Designing a minibinder against ribosomal silencing factor RsfS

Target, RsfS from Bacteroidota: MTKKTVSTDTLLSAILHELSQIKARDIVLMDLRGIESAVCSYFVVCTGNSSTHVHSIAGQVEKQVSRTTGERPWHVEGADNAQWVLMDYADIVVHVFQEATRQFYDLESLWGDAKITRIEEEA

Starting binder, 71 residues: MINFKEIAKRIFIIIKKFEYLYLFFPFLRFLYKRFLSINKDDDEDSKEEDLKKLNKTLDRIEKKLEKKAKQ

The site spanned a largely hydrophobic patch of the target's strands (F43, W84, L86, V93), the nearby acids E77 and D88, helical residues F104, Y105 and L110, and loops carrying S37, V39, W111 and D113. The binder's second helix lay across the strands, while its third ran from target S37 past W111 to F104.

All structures and outcomes here were computed, with the effect of each mutation inferred from a predicted interface rather than measured. Each variant was made from and compared with the baseline, the best design up to that point.

The first variant was R34K/L54F/I61Q. Binder R34, in helix 2, formed a salt bridge with target D88 and hydrogen bonds to the backbone of V39 and A90. In helix 3, L54 and I61 only grazed target V39 and L110, respectively. Under these mutations, the interface was predicted to become much weaker, and the binder could not be placed reliably. Lysine may have failed to reproduce arginine's several hydrogen bonds, or the other mutations may have disturbed the binder's own packing.

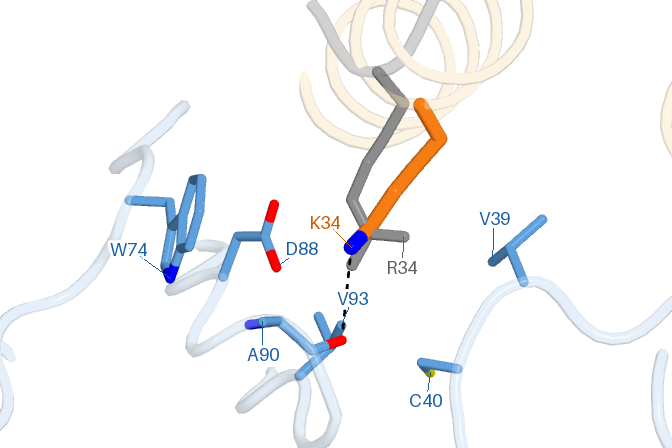
R34K, with the old side chain in gray, the new one in orange, and target residues including V39, D88 and A90 in blue. Here and below, any dashes link polar atoms that lie close in one sampled model; the text goes by what most predictions agree on, which may be fewer bonds.

In L21F/R29Y/K33N, binder loop residue L21 had brushed target Y105, while R29 and K33 in helix 2 had both formed salt bridges with target E77. Predicted binding deteriorated versus the baseline. F21 reached target F104 and made a backbone hydrogen bond to Y105, but Y29 merely rested against target E77 and N33 hydrogen-bonded to it. Losing both salt bridges may have outweighed any gain in the loop.

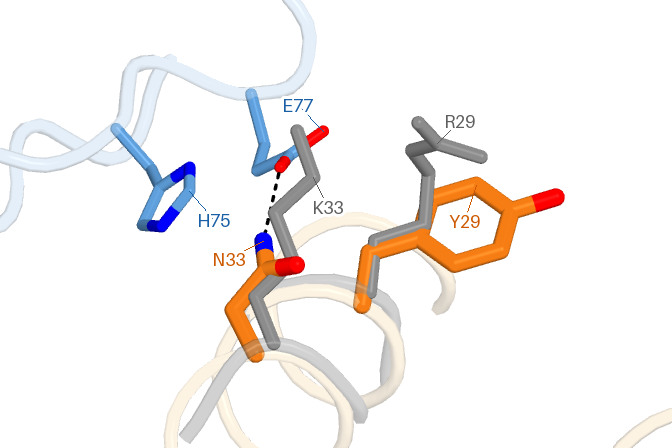
K33N and R29Y beside target H75 and E77.

L21F/F27Y/K64H combined the same loop mutation with two others. Binder F27, in helix 2, sat among target F43, W84, L86, H95 and W111. K64, in helix 3, touched target Y105 and L110 and hydrogen-bonded to the Y105 backbone. The prediction was a far better binder, and it became the baseline.

Y27 kept the strand contacts and hydrogen-bonded to target W111, F21 lay against target F104 and Y105, and H64 retained the backbone bond. Binder T57 gained a hydrogen bond to the target S37 backbone and binder L65 met target Y105, though binder F24 lost its backbone bond to that tyrosine. More aromatic packing and a well-partnered hydroxyl plausibly helped, but no single mutation could be credited.

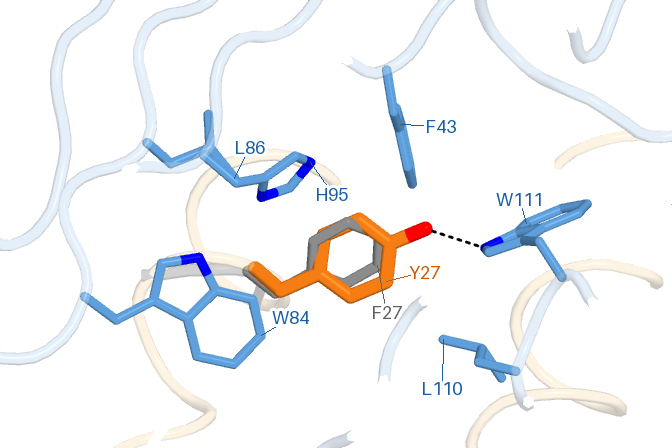
F27Y among target F43, W84, L86, H95, L110 and W111.

F30W enlarged a helix 2 ring that rested on target V39, L86, D88 and V93. Under F30W, the interface was predicted to become weaker. The tryptophan added contacts with target F43 and H75 and a hydrogen bond to D88, while binder L65 left target Y105. The larger ring may have shifted the binder enough to offset its local gains.

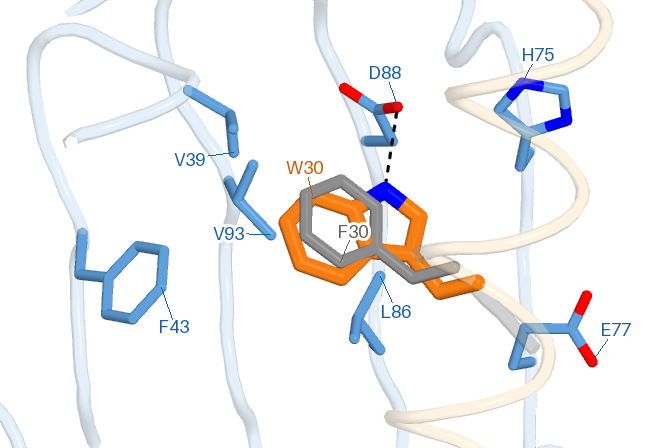
F30W with target V39, F43, H75, L86, D88 and V93.

L31P replaced a helix 2 leucine in marginal contact with target V39. Computed binding deteriorated sharply versus the baseline. P31 made no lasting contact. Binder P26, R29 and L65 lost packing against target G78, E77 and Y105, respectively, although binder Y27 and S37 found new neighbors. Proline lacks the amide hydrogen a helix needs, so it probably distorted this binding helix.

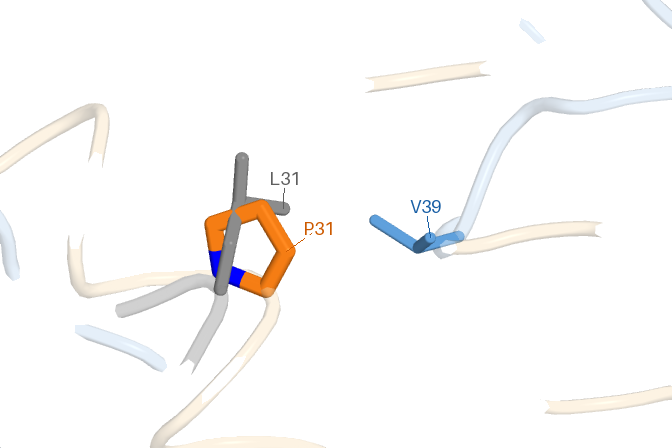
L31P near target V39.

L23E/Y27F/R29N altered three helix 2 positions. L23 lay against target Q83, T101 and Y105, Y27 hydrogen-bonded to target W111, and R29 paired with target E77. The prediction was essentially no change in binding, so the baseline stayed. E23 added a hydrogen bond to target Y105, while F27 lost the W111 bond and N29 the salt bridge. Gains and losses may have cancelled, or each may have been small.

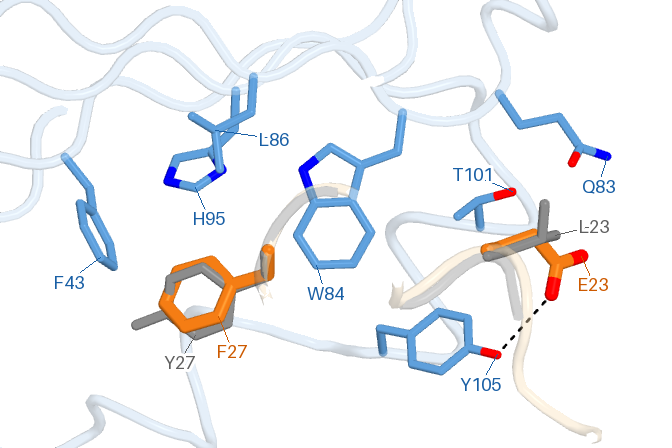
Y27F and L23E with target F43, Q83, W84, L86, H95, T101 and Y105.

T57Y changed a helix 3 threonine that touched target W111 and hydrogen-bonded to the target S37 backbone. Under T57Y, the modelled interface became much weaker. Tyrosine contacted target A38, V39 and W111 but gave up the hydrogen bond. Binder R29 also lost its salt bridge, and binder K56 and L65 their packing, suggesting that the ring was too bulky to let the helices settle.

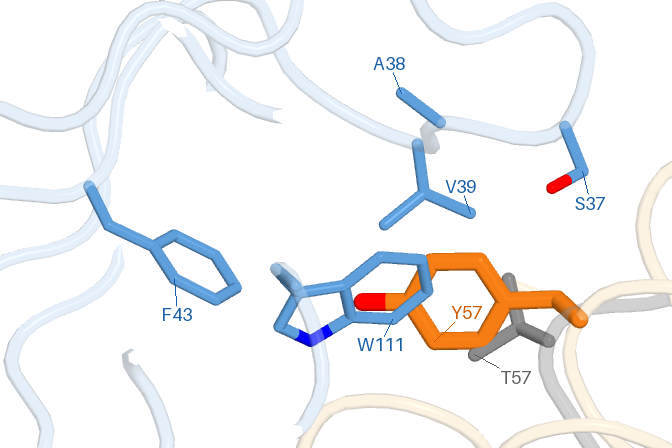
T57Y with target S37, A38, V39, F43 and W111.

F24N/R34L/R60W involved both binding helices. Binder F24 lay on target W84 and Y105, and R34 paired with target D88. R60 formed a salt bridge with target D113, leaned on W111 and hydrogen-bonded to the L110 backbone. Predicted binding fell far below the baseline, and no dependable bound arrangement emerged. Removing an aromatic contact and two arginine networks at once was the likely cause, though their shares could not be separated.

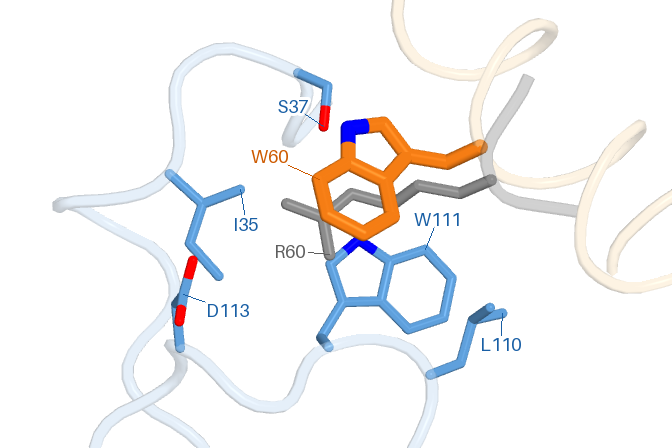
R60W with target I35, S37, L110, W111 and D113.

R60Q changed only the helix 3 arginine that engaged target L110, W111 and D113. The result was a far worse predicted binder. Glutamine still touched W111 but made neither the salt bridge nor the backbone hydrogen bond. Arginine's charge and reach therefore seemed to matter here, with packing alone a poor substitute.

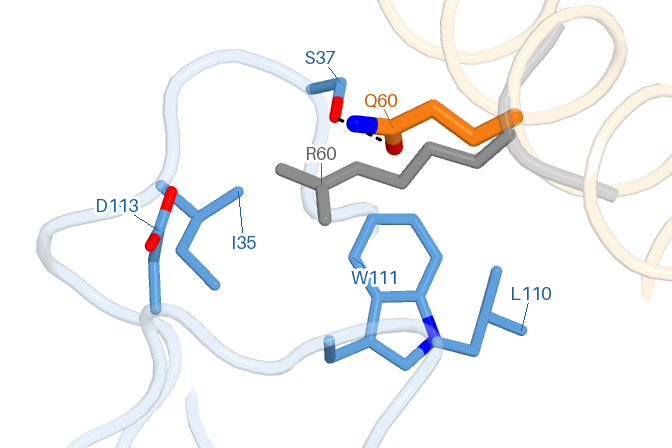
R60Q with target I35, S37, L110, W111 and D113.

K53R/I61V/K68R made three substitutions along helix 3. K53 touched target S37, I61 grazed target L110, and K68 lay against target F104 and hydrogen-bonded to its backbone. Under these mutations, the interface was expected to become weaker. R53 gained a bond to the target E36 backbone, and V61 remained marginal. R68 kept its hydrogen bond but lost its packing, and binder L65 left target Y105. Looser contact at that end of the helix may explain the decline.

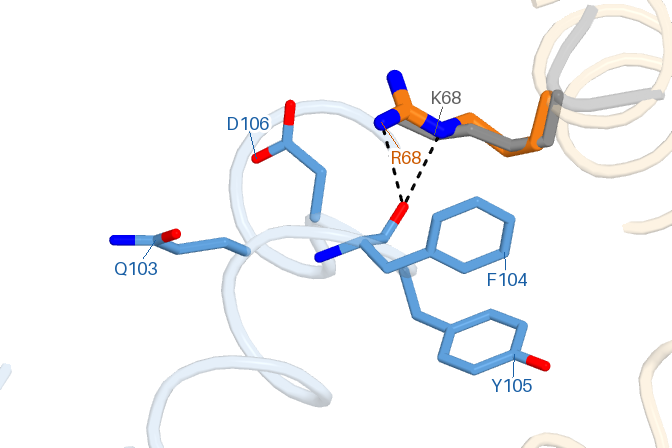
K68R beside target Q103, F104, Y105 and D106.

Y27T/R60H replaced the binder ring seated among target F43, W84, L86 and H95, together with the arginine paired with target D113. Modelled binding deteriorated greatly versus the baseline, leaving the binder's position uncertain. Threonine was probably too small to fill the ring's space, and histidine, short and mostly uncharged, probably shared glutamine's shortcomings at position 60.

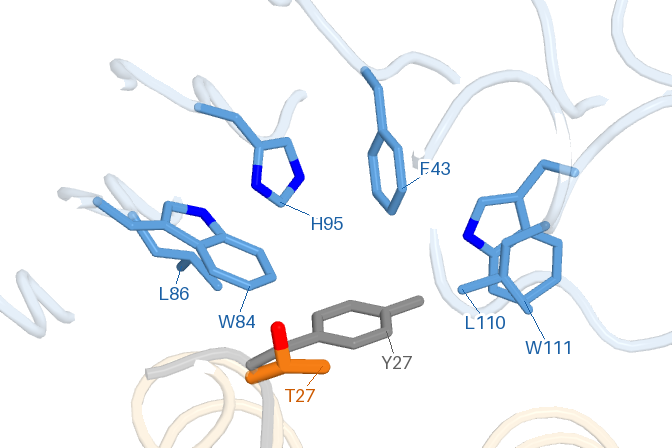
Y27T among target F43, W84, L86, H95, L110 and W111.

F35L/S37L changed two residues of the binder's helix 2, neither in consistent contact with the target. The prediction was a better binder, and both mutations joined the baseline. L35 stayed out of the interface, while L37 settled against target W74. This new hydrophobic contact was the likelier explanation, although an effect of F35L on the binder's fold could not be excluded.

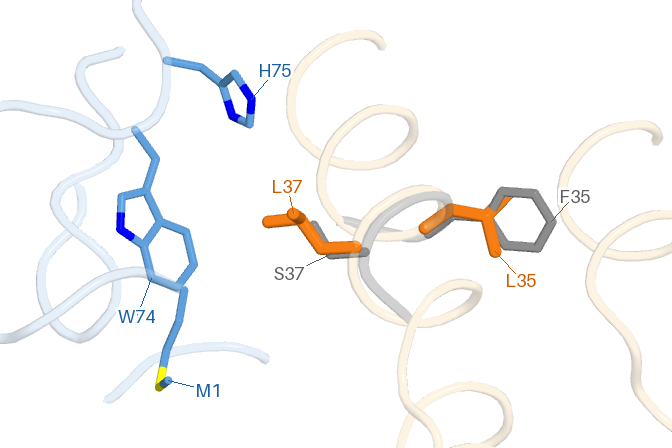
Binder mutations S37L and F35L with target M1, W74 and H75.

L65F replaced the helix 3 leucine lying against target Y105. Under L65F, the interface was predicted to become weaker. F65 kept that contact, but binder L23 lost its packing with target Q83, T101 and Y105. New backbone hydrogen bonds from binder L23 and F24 apparently did not compensate. The larger side chain may have crowded the region around target Y105.

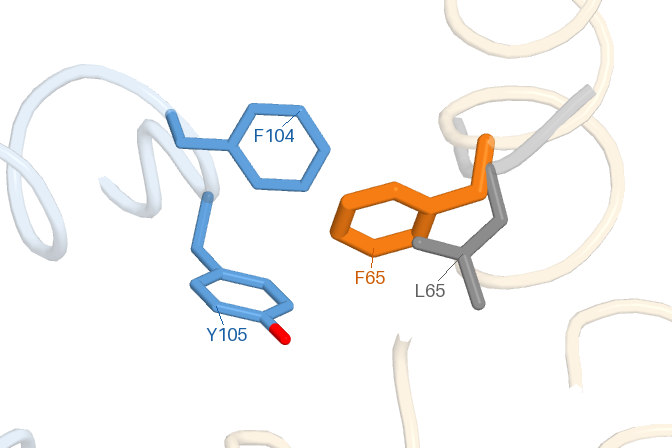
L65F beside target F104 and Y105.

L23E was then made alone, at the helix 2 position touching target Q83, T101 and Y105. Predicted binding improved over the baseline, and the mutation was carried forward. Glutamate kept those contacts and hydrogen-bonded to Y105, probably suiting these partly polar neighbors better than leucine had. This hinted that its benefit had been masked in L23E/Y27F/R29N.

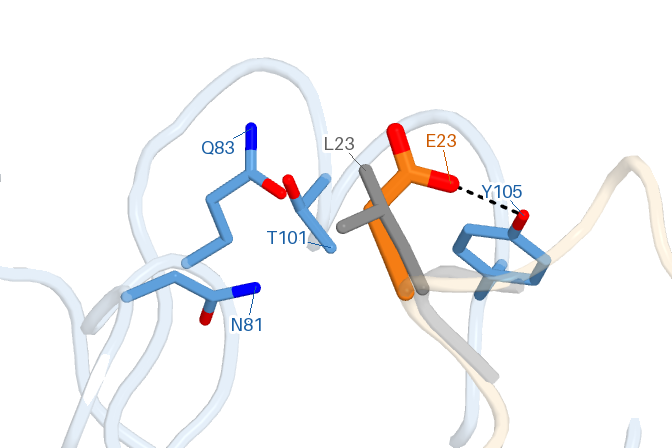
L23E with target N81, Q83, T101 and Y105.

K56Q removed the charge from a helix 3 residue resting on target S37. The prediction was no appreciable change in binding, and the baseline was kept. Glutamine preserved the contact, which apparently needed no positive charge. A close approach between two acids, binder E49 and target E36, also disappeared without evident benefit.

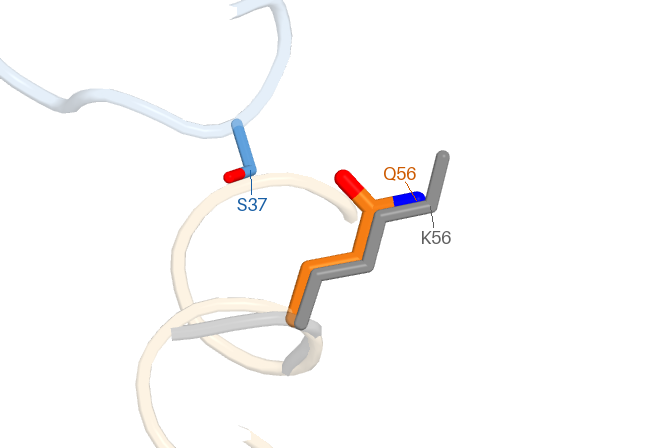
K56Q beside target S37.

K53N shortened a helix 3 side chain that touched target E36 and S37. Under K53N, the modelled interface became neither clearly stronger nor weaker, so K53 stayed. Asparagine kept the contact with target S37 and exchanged packing on E36 for a hydrogen bond to its backbone, seemingly an even trade.

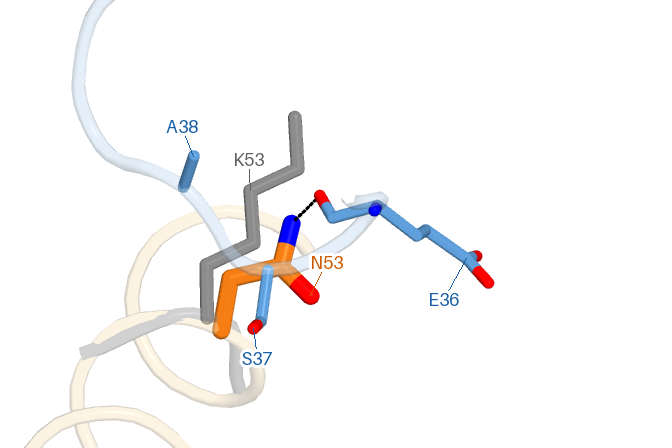
K53N with target E36, S37 and A38.

E19A/R29N changed a binder loop residue with no persistent target contact and the helix 2 arginine paired with target E77. Predicted binding held about steady versus the baseline, and neither mutation was retained. A19 remained off the interface, while N29 touched target E77 without a salt bridge. Binder K33 still paired with that acid, which may have been enough.

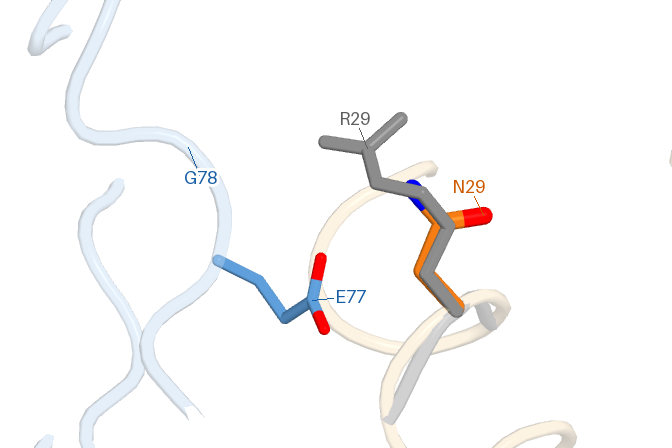
R29N, from E19A/R29N, beside target E77 and G78.

R29N alone replaced the same partner of target E77. Again the prediction was no real change in binding, and the baseline stood. Asparagine kept the packing and lost the salt bridge, so that bridge appeared dispensable while binder K33 remained. This also pointed to Y27F as the mutation that had offset L23E earlier, although the baselines differed.

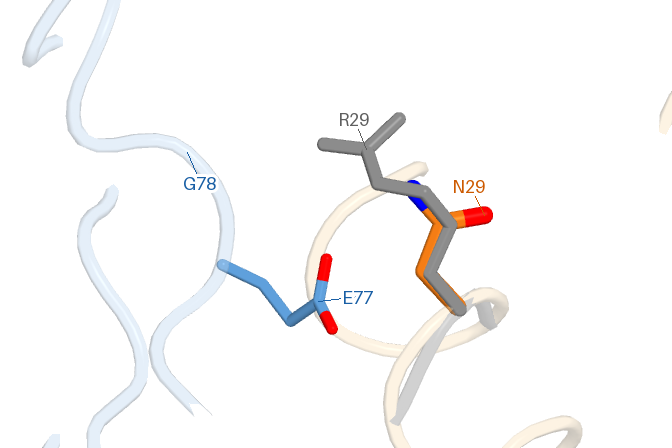
R29N alone beside target E77 and G78.

The best design carried L21F/L23E/F27Y/F35L/S37L/K64H. It was predicted to bind far better than the starting design, and its interface was modelled with confidence.

Final binder: MINFKEIAKRIFIIIKKFEYFYEFFPYLRFLYKRLLLINKDDDEDSKEEDLKKLNKTLDRIEKHLEKKAKQ

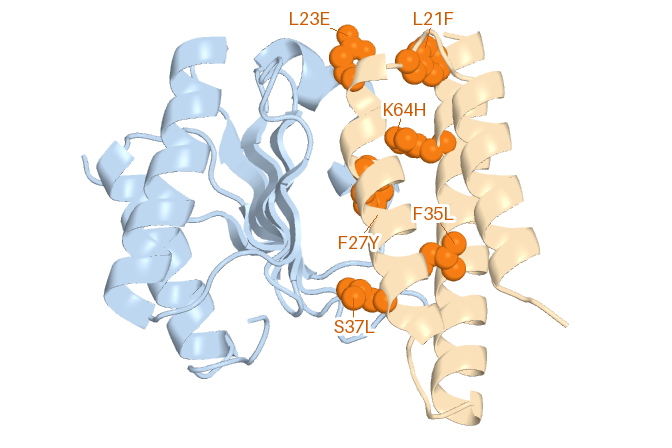
The whole final complex, with the target in pale blue, the binder in pale orange, and side chains that differ from the start as orange spheres.

Overall, the predictions favored an aromatic face on helix 2, formed by binder F24, Y27 and F30, over the target's hydrophobic strands. Tyrosine seemed to suit position 27, where it could also hydrogen-bond to target W111, and phenylalanine was preferred to tryptophan at 30. The clearest polar requirement was arginine at 60, reaching target D113 and the L110 backbone. Binder R34 probably played a similar part at target D88, though it was never changed alone. Around this center, the predictions favored glutamate at 23 and leucine at 65 beside target Y105, and a small hydrogen-bonding threonine at 57. Binder F21, L37 and H64 were supported only in combination with other mutations.

Binder positions 29, 53 and 56 each tolerated a neutral amide side chain. The predictions argued against proline within helix 2, larger aromatic side chains at 30, 57 or 65, and loss of R60, and less directly against a small residue at 27 or removal of both positive partners of target E77. Extra contacts tended to be favored only when the existing ones stayed largely in place.